An arginine, set in a loop just after an aspartate and a glutamate, marks this site on a nucleotidyltransferase domain-containing protein from unclassified Elusimicrobiota. The binder is an antibody Fv.

Target sequence: MNDSEKLKEQTGIIIKTVLKYYPDVQAVYLFGSHGSADERPDSDIDIAVLFSPPSAGRIGALSMSDLKFELEEALGRKADVVNLRLMNTIFQKEIIEADERIYCADEYRADEFEMLTISKYQRLNEERRGIIDSVLAGGNFYNL

Starting antibody: VH: EVQLVESGGGLVQPGGSLRLSCAASGYIKGKFEIHWVRQAPGKGLEWVGYNEFSSGSTNYNEKFKGRFTISSDKSKNTAYLQMNSLRAEDTAVYYCSRSRNNQPPYYWGQGTLVTVSS VL: DIQMTQSPSSLSASVGDRVTITCRASQAIDFFLAWYQQKPGKAPKLLIYSSSQLKTGVPSRFSGSGSGTDFTLTISSLQPEDFATYYCQEVYSSPYTFGQGTKVEIK

Predicted structure:
Amino acid sequence: MNDSEKLKEQTGIIIKTVLKYYPDVQAVYLFGSHGSADERPDSDIDIAVLFSPPSAGRIGALSMSDLKFELEEALGRKADVVNLRLMNTIFQKEIIEADERIYCADEYRADEFEMLTISKYQRLNEERRGIIDSVLAGGNFYNL
Amino acid sequence: EVQLVESGGGLVQPGGSLRLSCAASGYIKGKFEIHWVRQAPGKGLEWVGYNEFSSGSTNYNEKFKGRFTISSDKSKNTAYLQMNSLRAEDTAVYYCSRSRNNQPPYYWGQGTLVTVSS
Amino acid sequence: DIQMTQSPSSLSASVGDRVTITCRASQAIDFFLAWYQQKPGKAPKLLIYSSSQLKTGVPSRFSGSGSGTDFTLTISSLQPEDFATYYCQEVYSSPYTFGQGTKVEIK
């Protein structure tokens, strides 16, 4: 079994297990060094699960979930499982940029989530840039 | 939404060459693969290969490797299928389609007809 | 290379019939299988991915099942718009092979 087929087998286990616990999941992402040239066989697997907004609130944190523990048992590796909608915009944007969406229920809706996250991140950056520019401009004037 | 439009099909003589284009528009974020799939008249679908758009990495059905070359131009959001040494059995509608991150092709173009005939 | 064998190659059915199409992989592909519908002169349309997951907007009369090597597409009550050719595709390993297709015709 080559590395590509082994990755497919691992993602298959992840997707089946997520769907077992959360059949209404909107998308599943991998993040961190998974699937990269830097990945080692003993590396943790970082998994982000996207639910609808109401479901995300009801479900809450996944760090001590039956999902996390079954994934660790099935994969033989430590797993970090996060509820993506409950994470901050910067974290969400980083997961989207890693671009390891291994499952989605509807590509259009999953793409919509990603576009909205990018838009929120751009707005956040513009607000921070305004503050940073004000500090830089004010620092120049303050030094005068 | 993603839209895919193929172009460059037409009539070509055996032994000739043709380059097909697949122009992508809409949400084109991240790593995605543009696949080429062909369908001879009255026949089934046949996977030709793909390229991963951001890296340029390619993957081919071995049947076509050497005669067909897949490439992309990120500045134009366009994938290409260069077909050389064409034969009558290469007559088909050629589709491009997009998959993302090990998902099956979700978005498809309309197809472009290639006819190889004397 | 993984070979995908569909059965039957064609079938005739009436509106309201239950239709079952099978697809067999030459080696285990877990659930990495997609089903497509294609009408004459049109591009294929994804119906089912991951063996059993219905693409949003596809009518619930379509369902998929199976894992490993044996897969099934079922149409529970055939409608006039369902007369088409259906293809399975493995998306487990390159080359991503299609089945030869199953044509569903009106009886």

Every structure and binding outcome here is a prediction, with no measurement behind it. Numbering is sequential along each chain, and residues given without a chain belong to the target. Each mutant is built from and compared with the reference, the best design so far.

Heavy-chain G30 grazes D99, and heavy-chain N102 grazes K8. What does heavy-chain G30K+N102Q do?

Predicted binding is improved, and the mutant becomes the reference. In a shifted pose, the glutamine rests against L7 and K8 and hydrogen-bonds to T11, while the new lysine brushes E97. Heavy-chain K29 gains salt bridges to D99 and E114. The longer amide's reach may help, though neither edit is isolated.

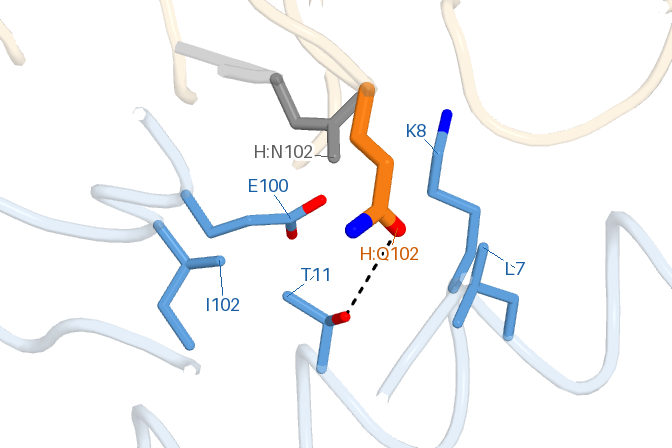
Heavy-chain N102Q near L7, K8 and T11, with the old side chain gray, the new one orange and target residues blue. In every panel, a dashed line is a polar contact in that particular model; a bond that most other predictions lack is treated as absent in the text.

Light-chain D30 forms a salt bridge with K16, and light-chain Y92 lies against K8. How does light-chain D30H+Y92L fare?

It is predicted to bind far more weakly and is dropped. The histidine only skims E9, and the leucine skims E5, K8 and E9. The salt bridge is gone, but the cost may lie in removing a broad ring from the hydrocarbon stem of K8.

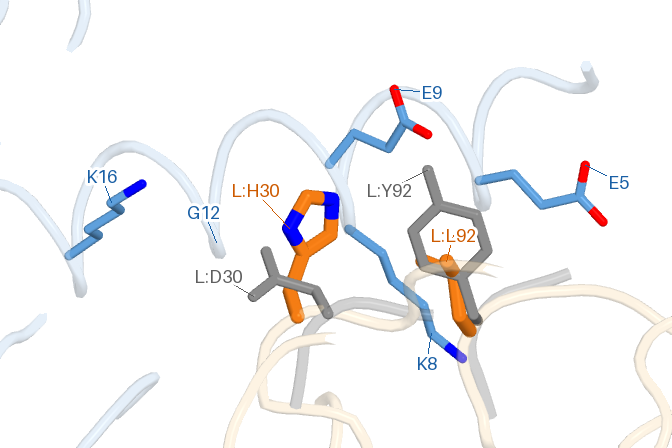
Light-chain D30H+Y92L near E5, K8, E9 and K16.

Heavy-chain Y106 touches and hydrogen-bonds to E107, while light-chain Y96 brushes S4 and K8. What follows from heavy-chain Y106K + light-chain Y96W?

Predicted binding is greatly reduced, so the reference stands. No reliable pose emerges to explain why. Lysine should suit an acidic neighbor, which casts some suspicion on the bulky tryptophan.

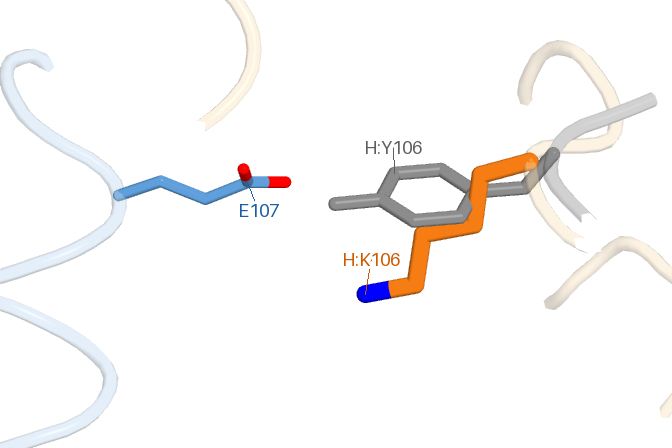
Heavy-chain Y106K beside E107, laid onto the reference pose.

Light-chain L54 just reaches E107, and light-chain Y96 still brushes S4 and K8. What about light-chain L54Y+Y96H?

This mutant badly underperforms in silico and is discarded. It cannot be placed on the target with confidence. A second substitution of the same tyrosine suggests that it matters more than its faint contacts imply, perhaps by supporting neighboring loops.

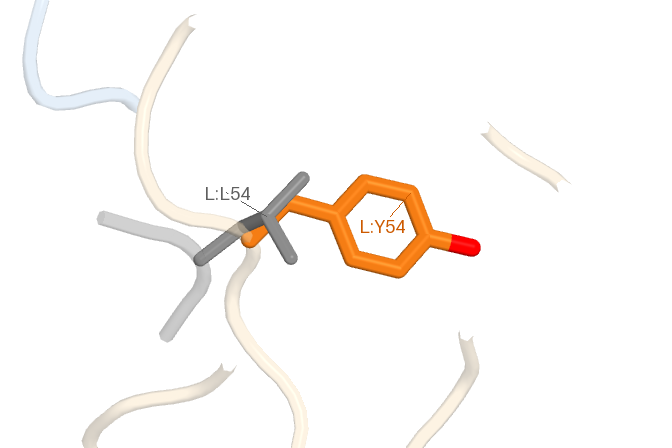
Light-chain L54Y laid onto the reference pose, with no target residue near enough to draw.

Heavy-chain Q102 contacts L7, K8 and T11, and the backbone of light-chain V91 hydrogen-bonds to K8. How does heavy-chain Q102L + light-chain V91Q compare?

The pair is predicted to be very damaging, and neither edit is kept. The pose is too uncertain to interpret. Leucine lacks the amide's hydrogen-bonding groups, but replacing valine with a polar residue could equally be responsible.

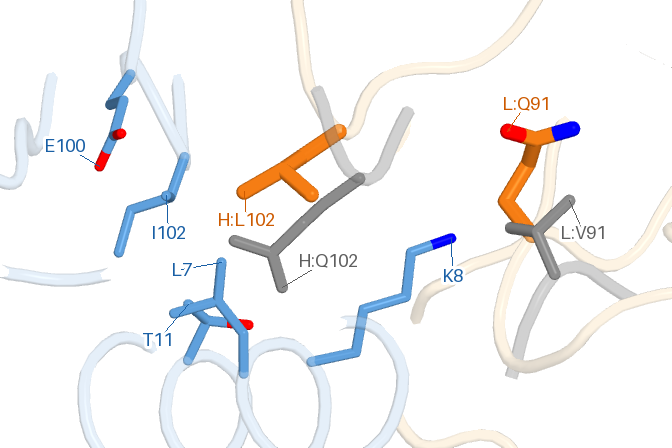
Heavy-chain Q102L + light-chain V91Q with L7, K8 and T11.

Heavy-chain N101 hydrogen-bonds to E100, and light-chain Y92 leans on K8. What comes of heavy-chain N101K + light-chain Y92W?

The mutant is predicted to bind more tightly and takes over as the reference. The lysine forms a salt bridge with E100, and the tryptophan covers both K8 and E9. Charge pairing, a wider ring or both could account for the gain.

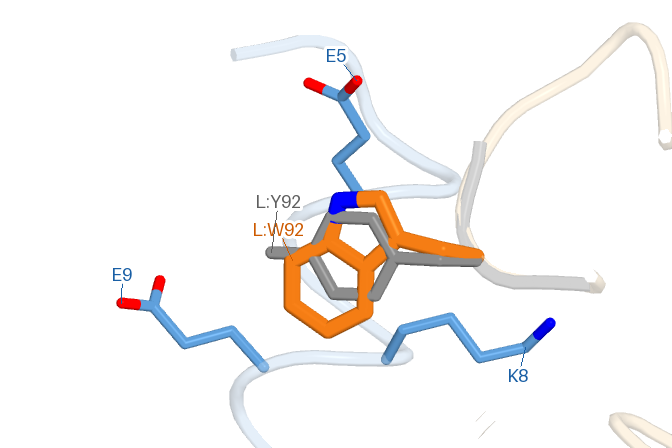
Light-chain Y92W beside E5, K8 and E9.

Heavy-chain K30 now sits against E97, while light-chain Q53 skims Y103, C104 and A105. What is the effect of heavy-chain K30N + light-chain Q53F?

Predicted binding is sharply reduced, and the reference stays. The phenylalanine meets L19, but the asparagine only grazes D99, and light-chain Y49 loses its hold on E107. Withdrawing a positive charge from an acidic patch may cost more than the new hydrophobic contact returns.

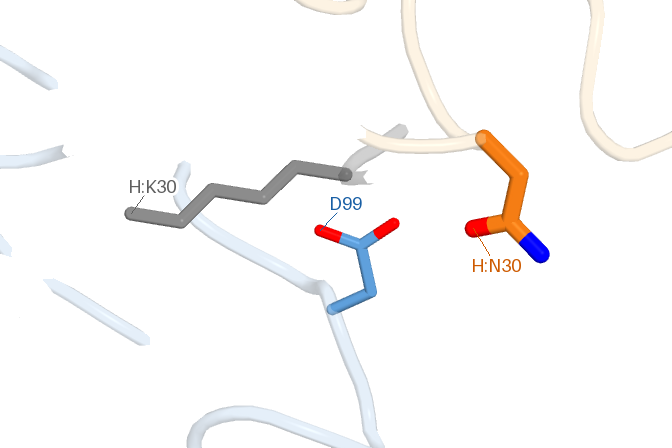
Heavy-chain K30N near D99, with the reference laid onto the mutant's pose.

Heavy-chain K30 contacts E97, light-chain F32 covers K8 and T11, and light-chain Y96 lightly touches S4 and K8. What happens with heavy-chain K30I + light-chain F32S+Y96G?

It is predicted to bind far worse and is set aside, with no dependable pose to inspect. One charge and two aromatic rings disappear together, and any of these losses could matter.

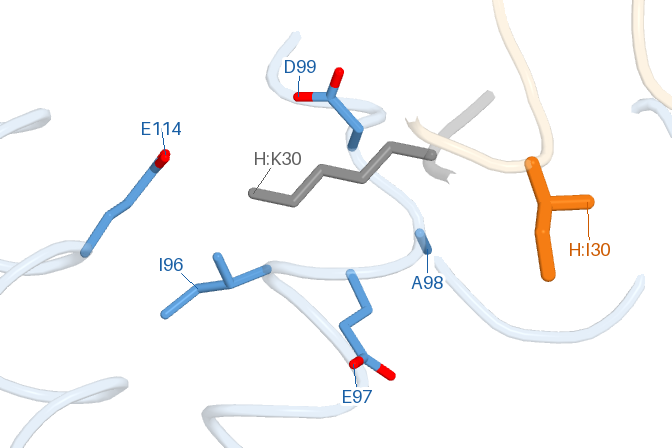
Heavy-chain K30I near E97, D99 and E114, laid onto the reference pose.

Heavy-chain Q102 touches L7 and K8 and hydrogen-bonds to T11, while light-chain S93 hydrogen-bonds to E5. Where does heavy-chain Q102Y + light-chain S93A land?

It underperforms in silico and is not kept. The tyrosine retains contact with L7 and the alanine with E5, but both hydrogen bonds vanish, a plausible source of the decline.

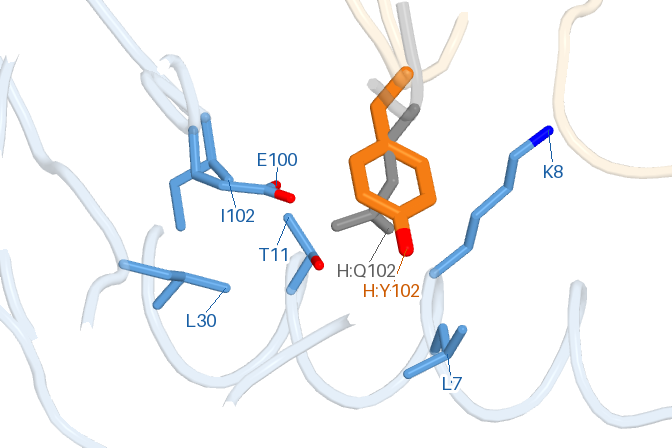
Heavy-chain Q102Y among L7, K8, T11 and I102.

Light-chain L54 brushes E107, and light-chain V91 bonds to K8 through its backbone. What does light-chain L54H+V91W change?

Predicted binding is essentially unchanged, so the reference is retained. The histidine likewise brushes E107, and the tryptophan keeps the backbone bond while settling against K8. That bond uses no side-chain atoms, which may explain how it survives the added bulk.

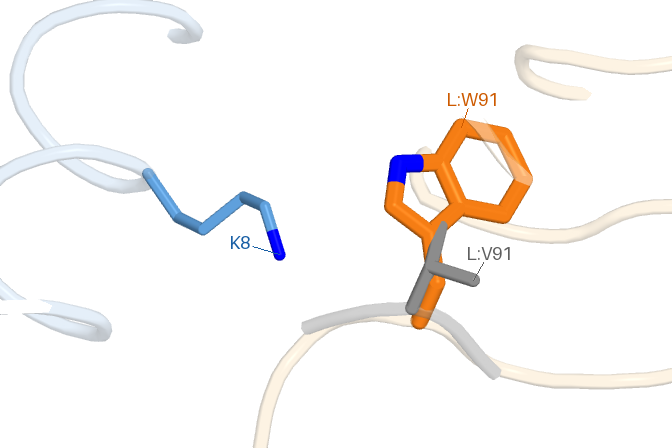
Light-chain V91W beside K8.

Heavy-chain R98 has no lasting target contact in this reference, while light-chain D30 pairs with K16. How does heavy-chain R98Q + light-chain D30M perform?

The edits are predicted to be tolerated, with no clear gain, and are not carried forward. The methionine lies against G12. The K16 salt bridge seems dispensable, which points toward light-chain Y92L as the likelier culprit in the earlier pair.

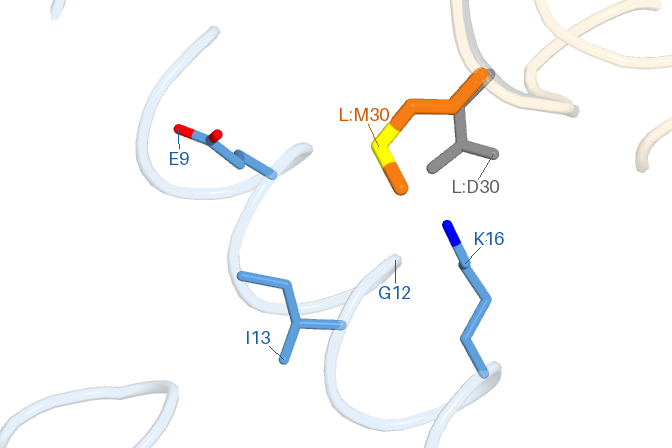
Light-chain D30M near G12, I13 and K16.

Heavy-chain K30 rests on E97, the light-chain V91 backbone bonds to K8, and light-chain S93 bonds to E5. What results from heavy-chain K30S + light-chain V91L+S93T?

This mutant is predicted to bind much more weakly and is dropped. The pose moves, leaving the serine and leucine without stable contacts, while the threonine hydrogen-bonds to K8. Heavy-chain Q102 lets go of L7 and T11. Losing the lysine again accompanies a steep fall, suggesting that its charge matters, though other edits always cloud the comparison.

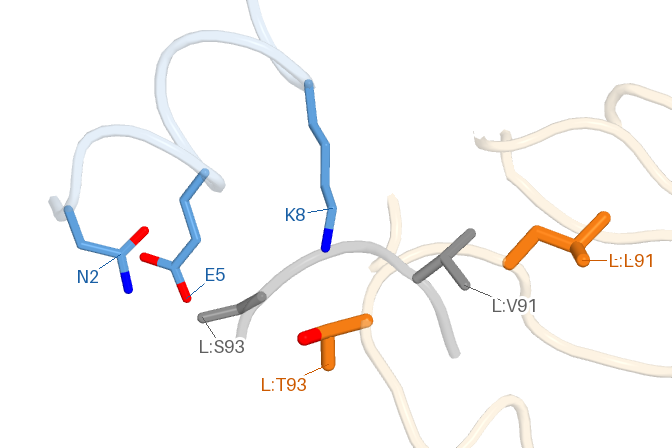
Light-chain V91L+S93T with N2, E5 and K8.

Heavy-chain K29 and P105 currently have no consistent target partners, and heavy-chain Y106 hydrogen-bonds to E107. What does heavy-chain K29A+P105L+Y106R bring?

It outperforms the reference in silico and replaces it. The arginine forms a salt bridge with E107 and hydrogen-bonds to the C104 backbone, the alanine grazes D99, and the leucine finds no partner. As the pose shifts, heavy-chain Y27 engages D111 and E114, while heavy-chain Q102 releases L7 and T11, so those contacts appear negotiable. Arginine's fit to the acidic surface is an attractive explanation, but replacing proline may also reshape the loop.

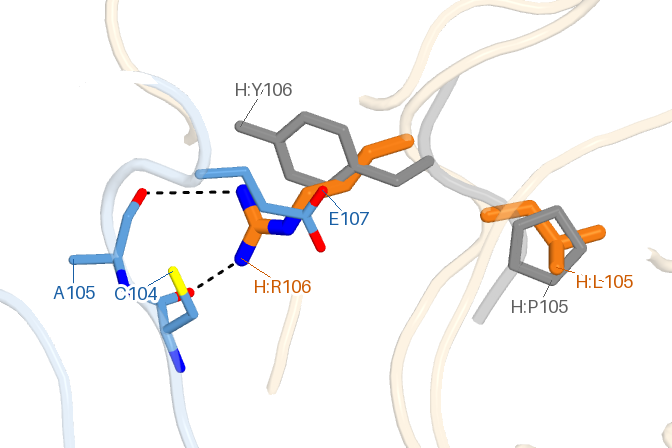
Heavy-chain P105L+Y106R near C104, A105 and E107, with the previous design laid onto the mutant's pose.

Heavy-chain G26 makes no regular contact, whereas heavy-chain K31 pairs with E100 and bonds through its backbone to D99. What about heavy-chain G26S+K31L?

The combination is predicted to be severely damaging and is discarded. Neither new residue engages the target, the pose changes, and heavy-chain Y27 loses D111 and E114. Leucine probably offers too little to a loop of carboxylates, although losing the flexible glycine could contribute.

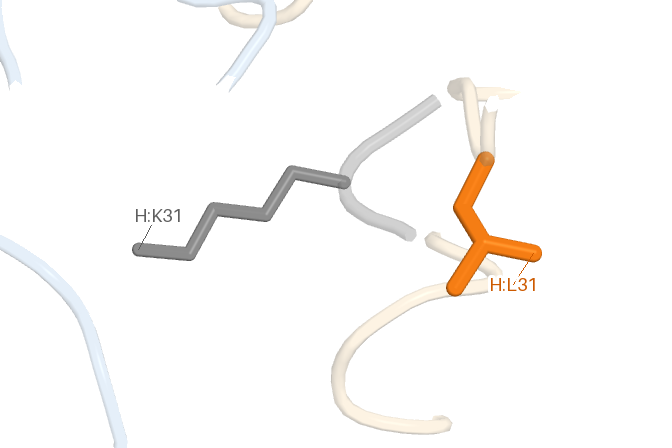
Heavy-chain K31L, with the reference laid onto the mutant's pose and no target residue near enough to draw.

Heavy-chain S99 has no persistent target contact, and light-chain F31 covers G12, I15 and K16. How does heavy-chain S99G + light-chain F31I turn out?

Predicted binding is improved, giving a new reference. The isoleucine keeps I15 and K16, neighboring light-chain F32 gains T11 and I15, and the glycine remains unengaged. Smaller side chains may let the loops settle more snugly, though the credit cannot be divided.

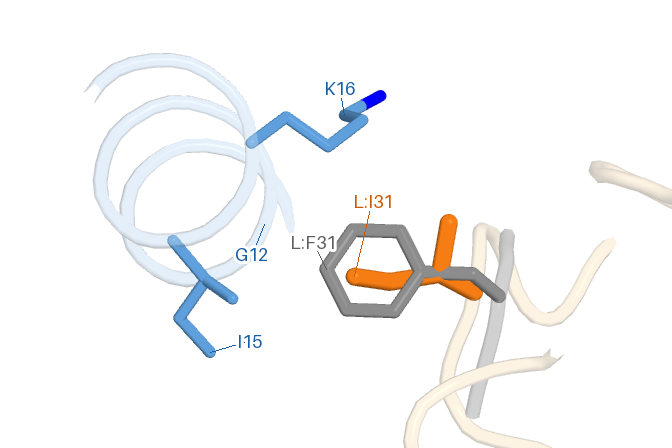
Light-chain F31I beside G12, I15 and K16.

Light-chain D30 still pairs with K16, and light-chain S51 has no stable partner on the target. What does light-chain D30S+S51A do?

It leaves predicted binding about the same, and the reference holds. The serine just reaches G12, and the alanine adds no contact. Again the salt bridge appears to contribute little, perhaps because water competes for its charges.

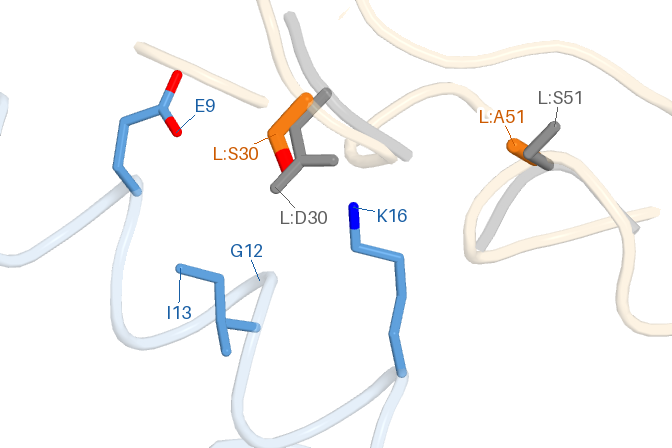
Light-chain D30S+S51A near E9, G12 and K16.

Heavy-chain Y27 lies across D111, E114 and M115 and hydrogen-bonds to E114, while heavy-chain Y107 rests on the target's E107. How does heavy-chain Y27I+Y107N fare?

It is predicted to bind worse and is not adopted. The isoleucine makes no lasting contact and the asparagine only skims E107. Heavy-chain I28 takes up D111 and M115, but apparently cannot make up for the two rings.

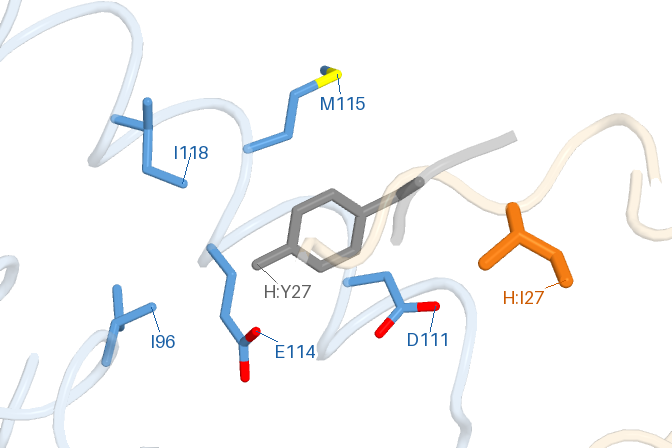
Heavy-chain Y27I with D111, E114 and M115.

The best design overall carries heavy-chain K29A+G30K+S99G+N101K+N102Q+P105L+Y106R and light-chain F31I+Y92W. It is predicted to bind far better than the starting antibody, through a confidently modelled interface.

Final antibody: VH: EVQLVESGGGLVQPGGSLRLSCAASGYIAKKFEIHWVRQAPGKGLEWVGYNEFSSGSTNYNEKFKGRFTISSDKSKNTAYLQMNSLRAEDTAVYYCSRGRKQQPLRYWGQGTLVTVSS VL: DIQMTQSPSSLSASVGDRVTITCRASQAIDIFLAWYQQKPGKAPKLLIYSSSQLKTGVPSRFSGSGSGTDFTLTISSLQPEDFATYYCQEVWSSPYTFGQGTKVEIK

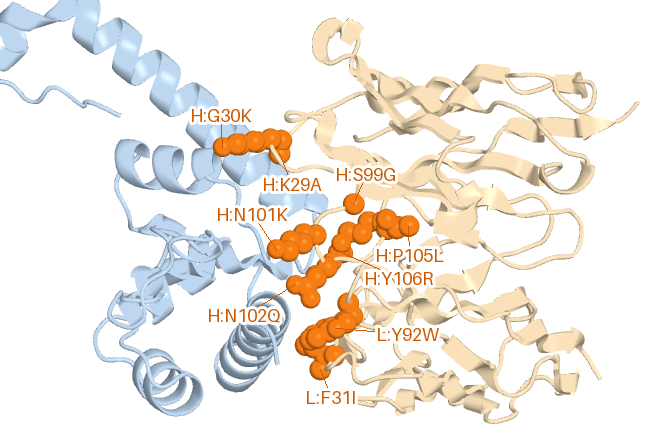
The whole final complex, with the target pale blue, the binder pale orange and side chains that differ from the start as orange spheres.

The predictions favor positive side chains along the target's acidic stretch: lysines at heavy-chain 30 and 31 facing E97, D99 and E100, and arginines at heavy-chain 98, 100 and 106 around D99, E107 and D111. They also favor tyrosines at heavy-chain 27 and 107, and glutamine at heavy-chain 102 beside K8. Heavy-chain Q103 and light-chain Y49, never edited, hydrogen-bond along the segment from R101 to A105.

On the target's first helix, the computed preference is for nonpolar packing, with light-chain W92 on K8, light-chain I31 on I15 and K16, and light-chain F32 over T11, G12 and I15. Light-chain 30 can do without its charge.

The predictions argue against removing the lysines at heavy-chain 30 and 31, trading interface rings at heavy-chain 27 or light-chain 92 for aliphatic side chains, making heavy-chain 102 hydrophobic, or replacing light-chain Y96. Because every mutant combines edits, each of these preferences remains an inference.